Side-chain changes in a nanobody against the Fe2OG dioxygenase domain of Neut_0373

The site posed a problem of covering a largely nonpolar surface, formed by beta strands and adjoining loops, while also accommodating its polar side chains and backbone groups. The target was the Fe2OG dioxygenase domain of the PKHD-type hydroxylase Neut_0373 from Nitrosomonas eutropha, and the binder was a 115-residue nanobody. All structures and changes in binding described here were computed, and none was measured.

Target sequence: KIMPPFFNRYSGKTNHYGFHVDNAMRMLPDGVGYVRADVSATLFLSNPQTYDGGELVINDTFGQQSVKLQAGSMVIYPSSSVHQVTPVTHGERIACFMFIQS

Starting nanobody: QVQLQESGGGLVQAGGSLRLSCAASGSSISESIVTWYRQAPGKQREWVATMDPGGHTGYASSVEGRFTLSRDNAKNTVYLQMNSLKPEDTAVYYCNLFEGLRLYWGQGTQVTVSS

Computed backbone of the complex, before any changes:
């Protein structure tokens, strides 16, 4: 089940998505329980050549990977492994960021 | 098996209009993220427009105000209405559907805009 997606639009020097750890637990709207957001996905919409920076950084026990894919590509990763999208210094990064419940 | 069928492409004069269709089978568009991309010869594929399950839409700046997404859930079809077409809109247009952690692609439909 896909949680409502977020369109992320980054432009200019001051518009970036900072360091964070995705919340793996979310409260249900009615307050009865929690929905575990175990998996995240990023659907890349901007081509990587159209912007500088804006790399999705994924950390785990085996090392750090930077991800910046072609338009139409998607990366799926454990929600807890995402630590930042680096600052976008030129151009505009547009991506669709999703939490996916297992 | 999920399948996508694009249609509605063709040759049109600049300033004209076309409506592209993306008919899906094996999946419900109302539960999917549906995206149109385009690719001109010698260029990279570029994003055109996206609709999420809630009906929210986003557009590339090059097409905003000229292109409009809509859907017909009863026909399980997404439409891309393209108005005020320009020669630079010439490309193969692809429908893409994200559902169940998988991406599905149509075969593409050619749009050619003559001056």

Residues were numbered sequentially along each chain, without an antibody numbering scheme. In the starting model, the binder's CDR loops lay against nonpolar target residues including P5, F7, M74, M98 and I100. Its framework also took part: W47 rested on target L45 and I94, while Y37, Q44 and R45 made hydrogen bonds to the target. Each step introduced a binder mutation into the best design so far.

The first step was D52L in CDR2, where the aspartate had rested against target P5. With the starting design as the baseline, the mutation greatly raised predicted affinity, and it was carried forward. The leucine touched target P5, F6 and F7, although binder Y37 lost its hydrogen bond to the backbone of target G72. Replacing a carboxylate with hydrocarbon probably covered these rings better and avoided stripping water from a charge.

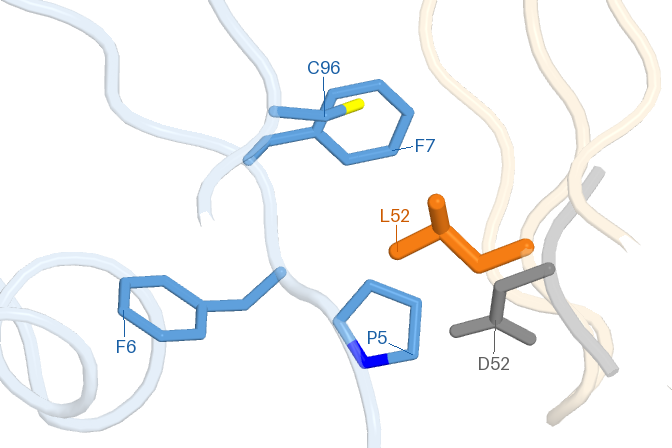
D52L is shown with target P5, F6, F7 and C96, with the old side chain in gray, the new one in orange and target residues in blue. In every panel, a dashed line is a polar contact in that particular model; the text goes by what most predictions agree on, which may be fewer bonds.

The second step, L101D, replaced a CDR3 leucine that lay against target I76 and I100. Carrying the aspartate, the binder was predicted to attach less firmly, so leucine stayed. D101 only grazed I76. Elsewhere, binder H56 reached target F7 and binder L52 left target F6. A short, charged side chain was presumably a poor partner for the isoleucines.

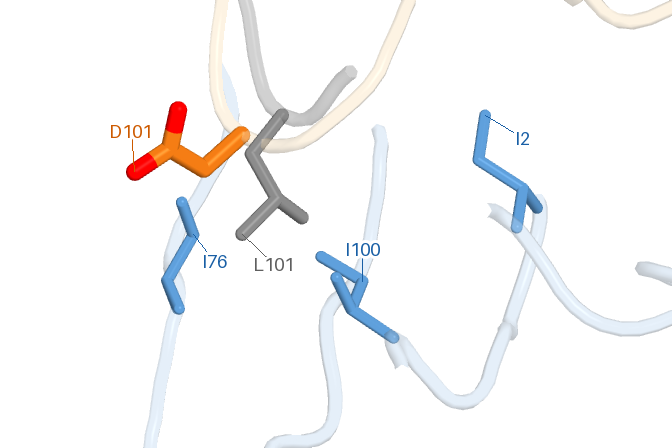
L101D is shown with target I2, I76 and I100.

Next came T50N, at a CDR2 threonine in contact with target F7. The variant's predicted grip loosened sharply, and it was set aside. No reliable binding arrangement emerged, so its contacts could not be read. The more polar amide may have been a poor substitute for the compact, branched threonine beside an aromatic ring.

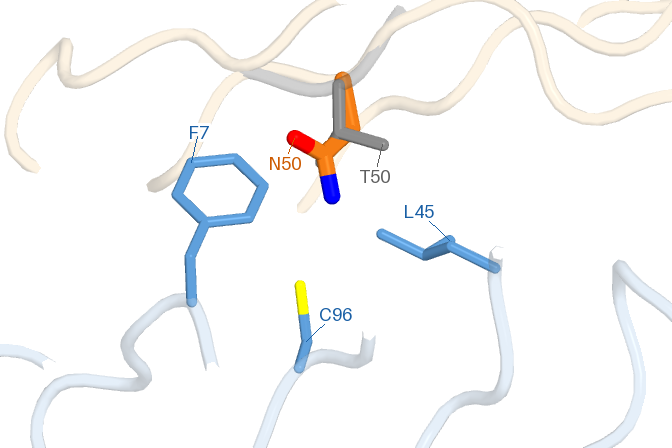
T50N is shown with target F7, L45 and C96, with the variant laid onto the earlier design's pose.

In CDR1, I33W replaced an isoleucine that touched target P5 and M98. With tryptophan in place, the binder was expected to bind much worse, and isoleucine was retained. The model could not place this variant on the target with confidence. One possible explanation was that the indole needed more room than this position offered.

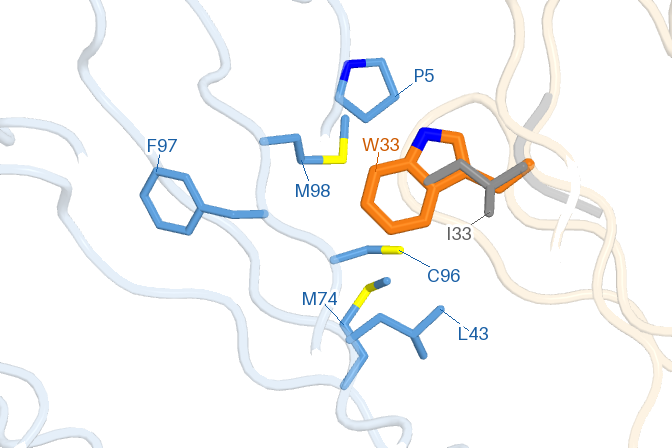
I33W is shown with target P5, L43, M74, C96, F97 and M98.

T50F returned to the threonine beside target F7. This binder fell far short of the best design so far in predicted binding and was dropped. Its placement was also too uncertain to yield contacts. Since both a polar amide and a nonpolar ring had fared badly, threonine's small size or branching probably mattered more than polarity alone.

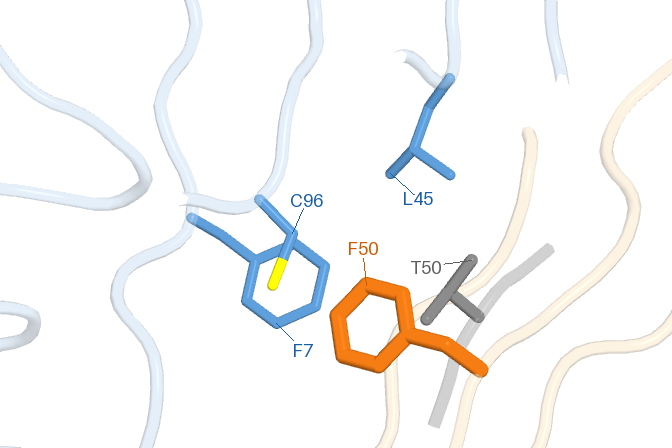
T50F is shown with target F7, L45 and C96.

L52S changed the CDR2 leucine that covered target P5, F6 and F7. Compared with the best design so far, it produced much looser predicted binding, and leucine was kept. No dependable model of the complex resulted. Serine, like the original aspartate, was shorter and more polar than leucine, suggesting that removing the charge was insufficient and that nonpolar bulk was needed.

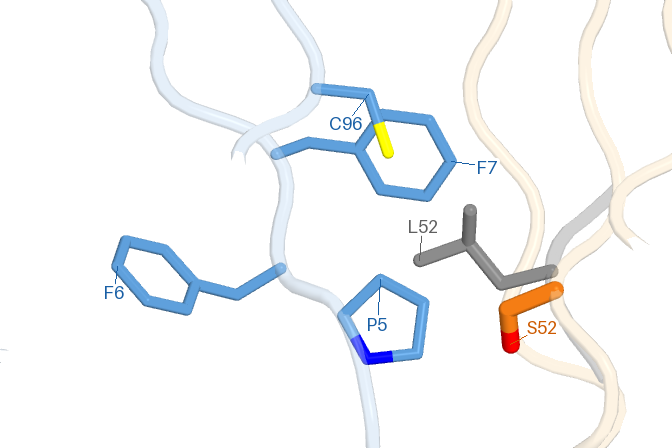
L52S is shown with target P5, F6, F7 and C96.

G58H added a side chain to a CDR2 glycine that had only brushed target F7. Against the D52L baseline, it raised predicted affinity and was carried forward. H58 lay against F7, binder W47 also reached that ring, and the backbone of binder Y59 formed a hydrogen bond to target R9. Meanwhile, binder T50 left F7, and binder L52 left target P5 and F6. The gain may therefore have reflected a resettling of the loop as well as the new ring contact.

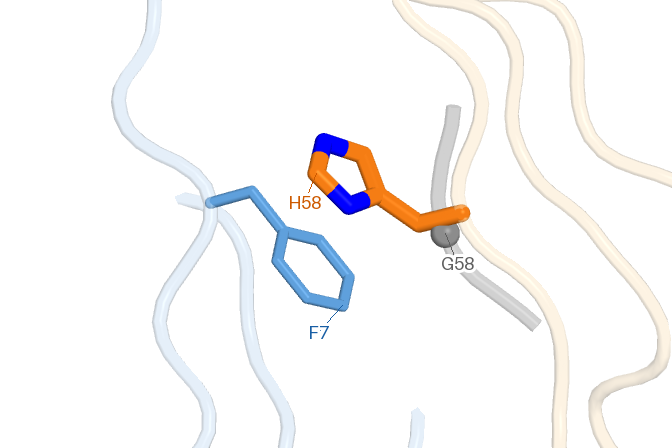
G58H is shown with target F7.

I33F placed a phenyl ring at the CDR1 position that touched target P5 and M98. Carrying it, the binder was predicted to attach far less firmly, and it was not kept. F33 held those contacts and added target C96, while binder Y37 regained its hydrogen bond to target G72 but left target L45. The contacts did not clearly explain so large a loss. Together with I33W, the result suggested that aromatic rings fitted poorly here.

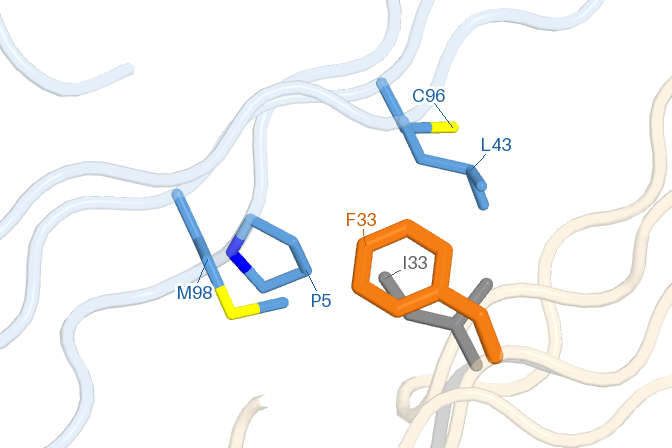
I33F is shown with target P5, L43, C96 and M98.

H58W enlarged the CDR2 ring lying against target F7. The modelled grip of this variant loosened markedly, so histidine remained. Tryptophan still touched F7, and binder Y37 again exchanged its contact with target L45 for the hydrogen bond to G72. The larger ring gained no new partner and may have shifted the binder slightly.

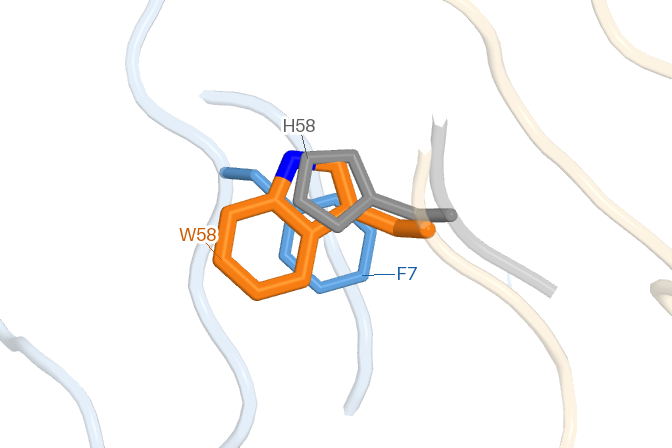
H58W is shown with target F7.

In CDR3, F98W replaced a phenylalanine that then touched target M74 and M98. With this mutation, the binder was expected to bind much worse, and the variant was discarded. W98 reached target A41, L43 and C96 as well as the methionines, and the hydrogen bond from binder Y37 to target G72 returned. The wider contact might have reflected crowding of a bulky indole against the strands.

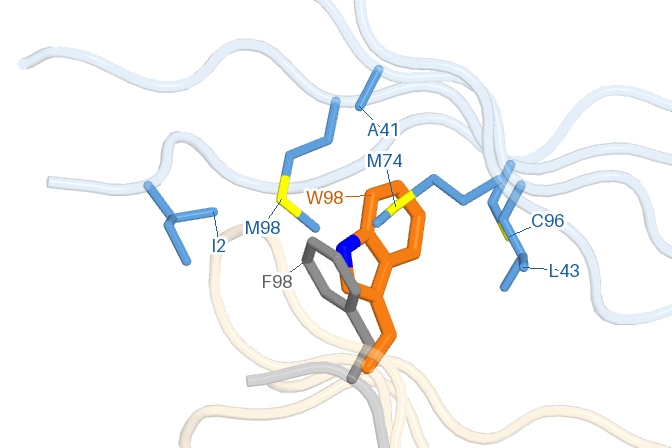
F98W is shown with target I2, A41, L43, M74, C96 and M98.

Y59F removed the hydroxyl from a CDR2 tyrosine whose backbone was hydrogen-bonded to target R9. This binder roughly matched the best design so far in predicted binding, and tyrosine stayed. The hydrogen bond persisted, as was reasonable for an interaction that did not use the side chain.

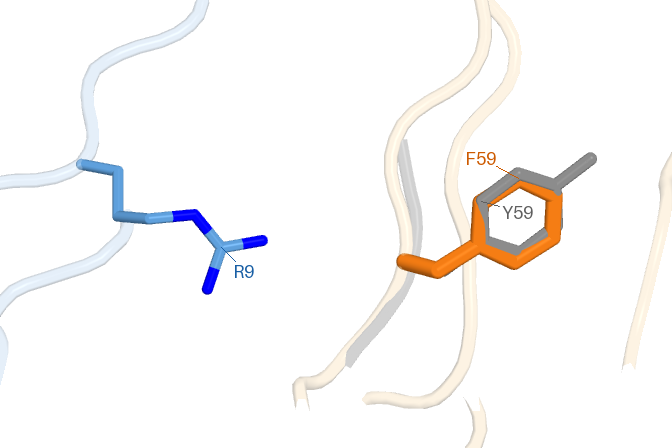
Y59F is shown with target R9.

T35V exchanged a hydroxyl for a methyl group at a CDR1 position that only skimmed target L43 and L45. Compared with the best design so far, it gave much looser predicted binding and was dropped. Valine settled against L45 and binder Y37 regained its bond to target G72, but binder L103 lost contact with target M74. These shifts hardly explained the size of the loss. The threonine hydroxyl may have helped to organize the binder itself.

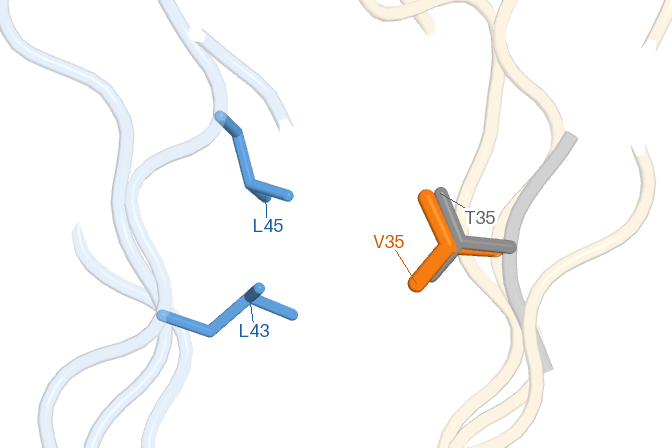
T35V is shown with target L43 and L45.

L101V shortened the CDR3 leucine resting on target I76 and I100. Relative to the best design so far, it lowered predicted affinity, and leucine was retained. Valine touched the same isoleucines, so no lost partner accounted for the change. Both valine and aspartate offered less nonpolar surface than leucine, which may have left this patch less well covered.

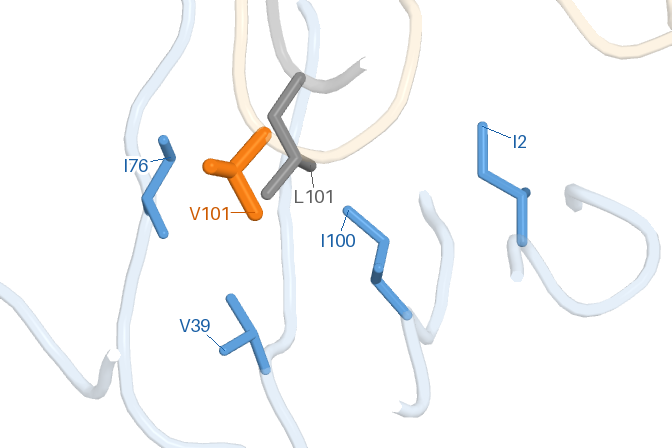
L101V is shown with target I2, V39, I76 and I100.

Y59W put a larger ring on the residue whose backbone bonded to target R9. Carrying it, the binder was predicted to attach about as firmly as before, and the mutation was not adopted. The backbone bond again survived. As with Y59F, the side chain appeared to contribute little to the interface.

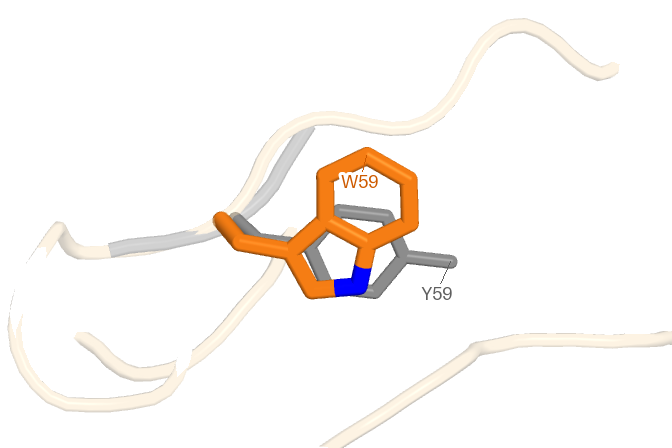
Y59W is shown with no target residue close enough to be drawn.

H58L substituted an aliphatic side chain for the histidine against target F7. The variant's predicted grip loosened greatly, and histidine was kept. Leucine still touched F7, so the contacts offered no explanation. With glycine, tryptophan and leucine all inferior, the position seemed to suit a small, flat, polar ring.

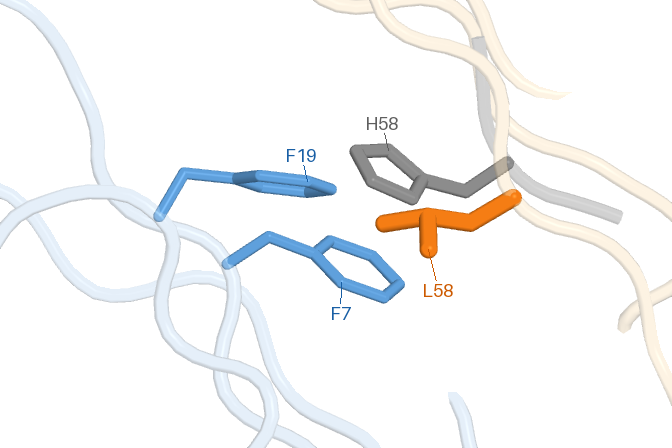
H58L is shown with target F7 and F19.

F98L replaced the CDR3 phenylalanine lying against target M74 and M98. With leucine in place, the binder was expected to bind better, and the mutation was kept. L98 retained the methionines and added target L43. Tryptophan had also reached L43, so that contact alone was unlikely to be the reason. More probably, the smaller, flexible side chain fitted among these residues with less strain than either ring.

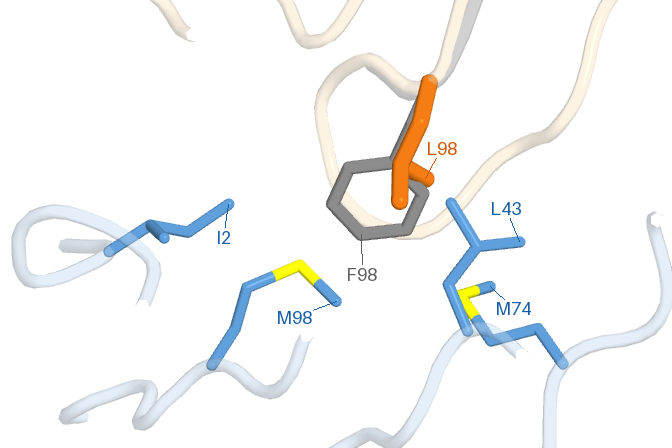
F98L is shown with target I2, L43, M74 and M98.

The best design overall carried D52L+G58H+F98L. It was predicted to bind far better than the starting nanobody, and its interface was modelled with moderate confidence.

Final nanobody: QVQLQESGGGLVQAGGSLRLSCAASGSSISESIVTWYRQAPGKQREWVATMLPGGHTHYASSVEGRFTLSRDNAKNTVYLQMNSLKPEDTAVYYCNLLEGLRLYWGQGTQVTVSS

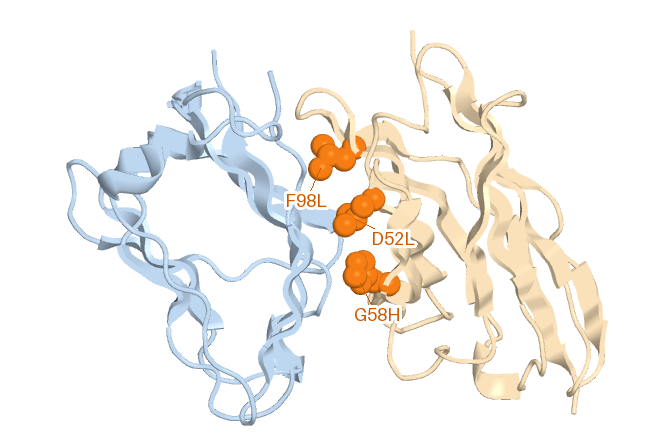
The whole final complex is shown with the target in pale blue, the binder in pale orange and the side chains that differ from the start as orange spheres.

Overall, the predictions favored medium-sized aliphatic side chains over this target's nonpolar surface: binder I33 on target P5, L98 on L43, M74 and M98, and L101 on I100. Leucine was also preferred at binder position 52, although it was no longer a main contact in the final model, where binder P53 touched P5. Target F7 was best served by histidine at position 58, alongside framework W47. Binder position 59 bonded to target R9 through its backbone and tolerated each aromatic residue tried. Binder Y37, Q44, R45, W47, L103 and W105 carried the rest of the interface but were never mutated.

The predictions disfavored aromatic rings at binder positions 33, 50 and 98, short polar residues at 52, aspartate or valine at 101, and tryptophan or leucine at 58. They favored keeping threonine at 35 and 50. Added contacts or a restored hydrogen bond to target G72 did not ensure better predicted binding, which appeared to depend more on the size and shape of each side chain.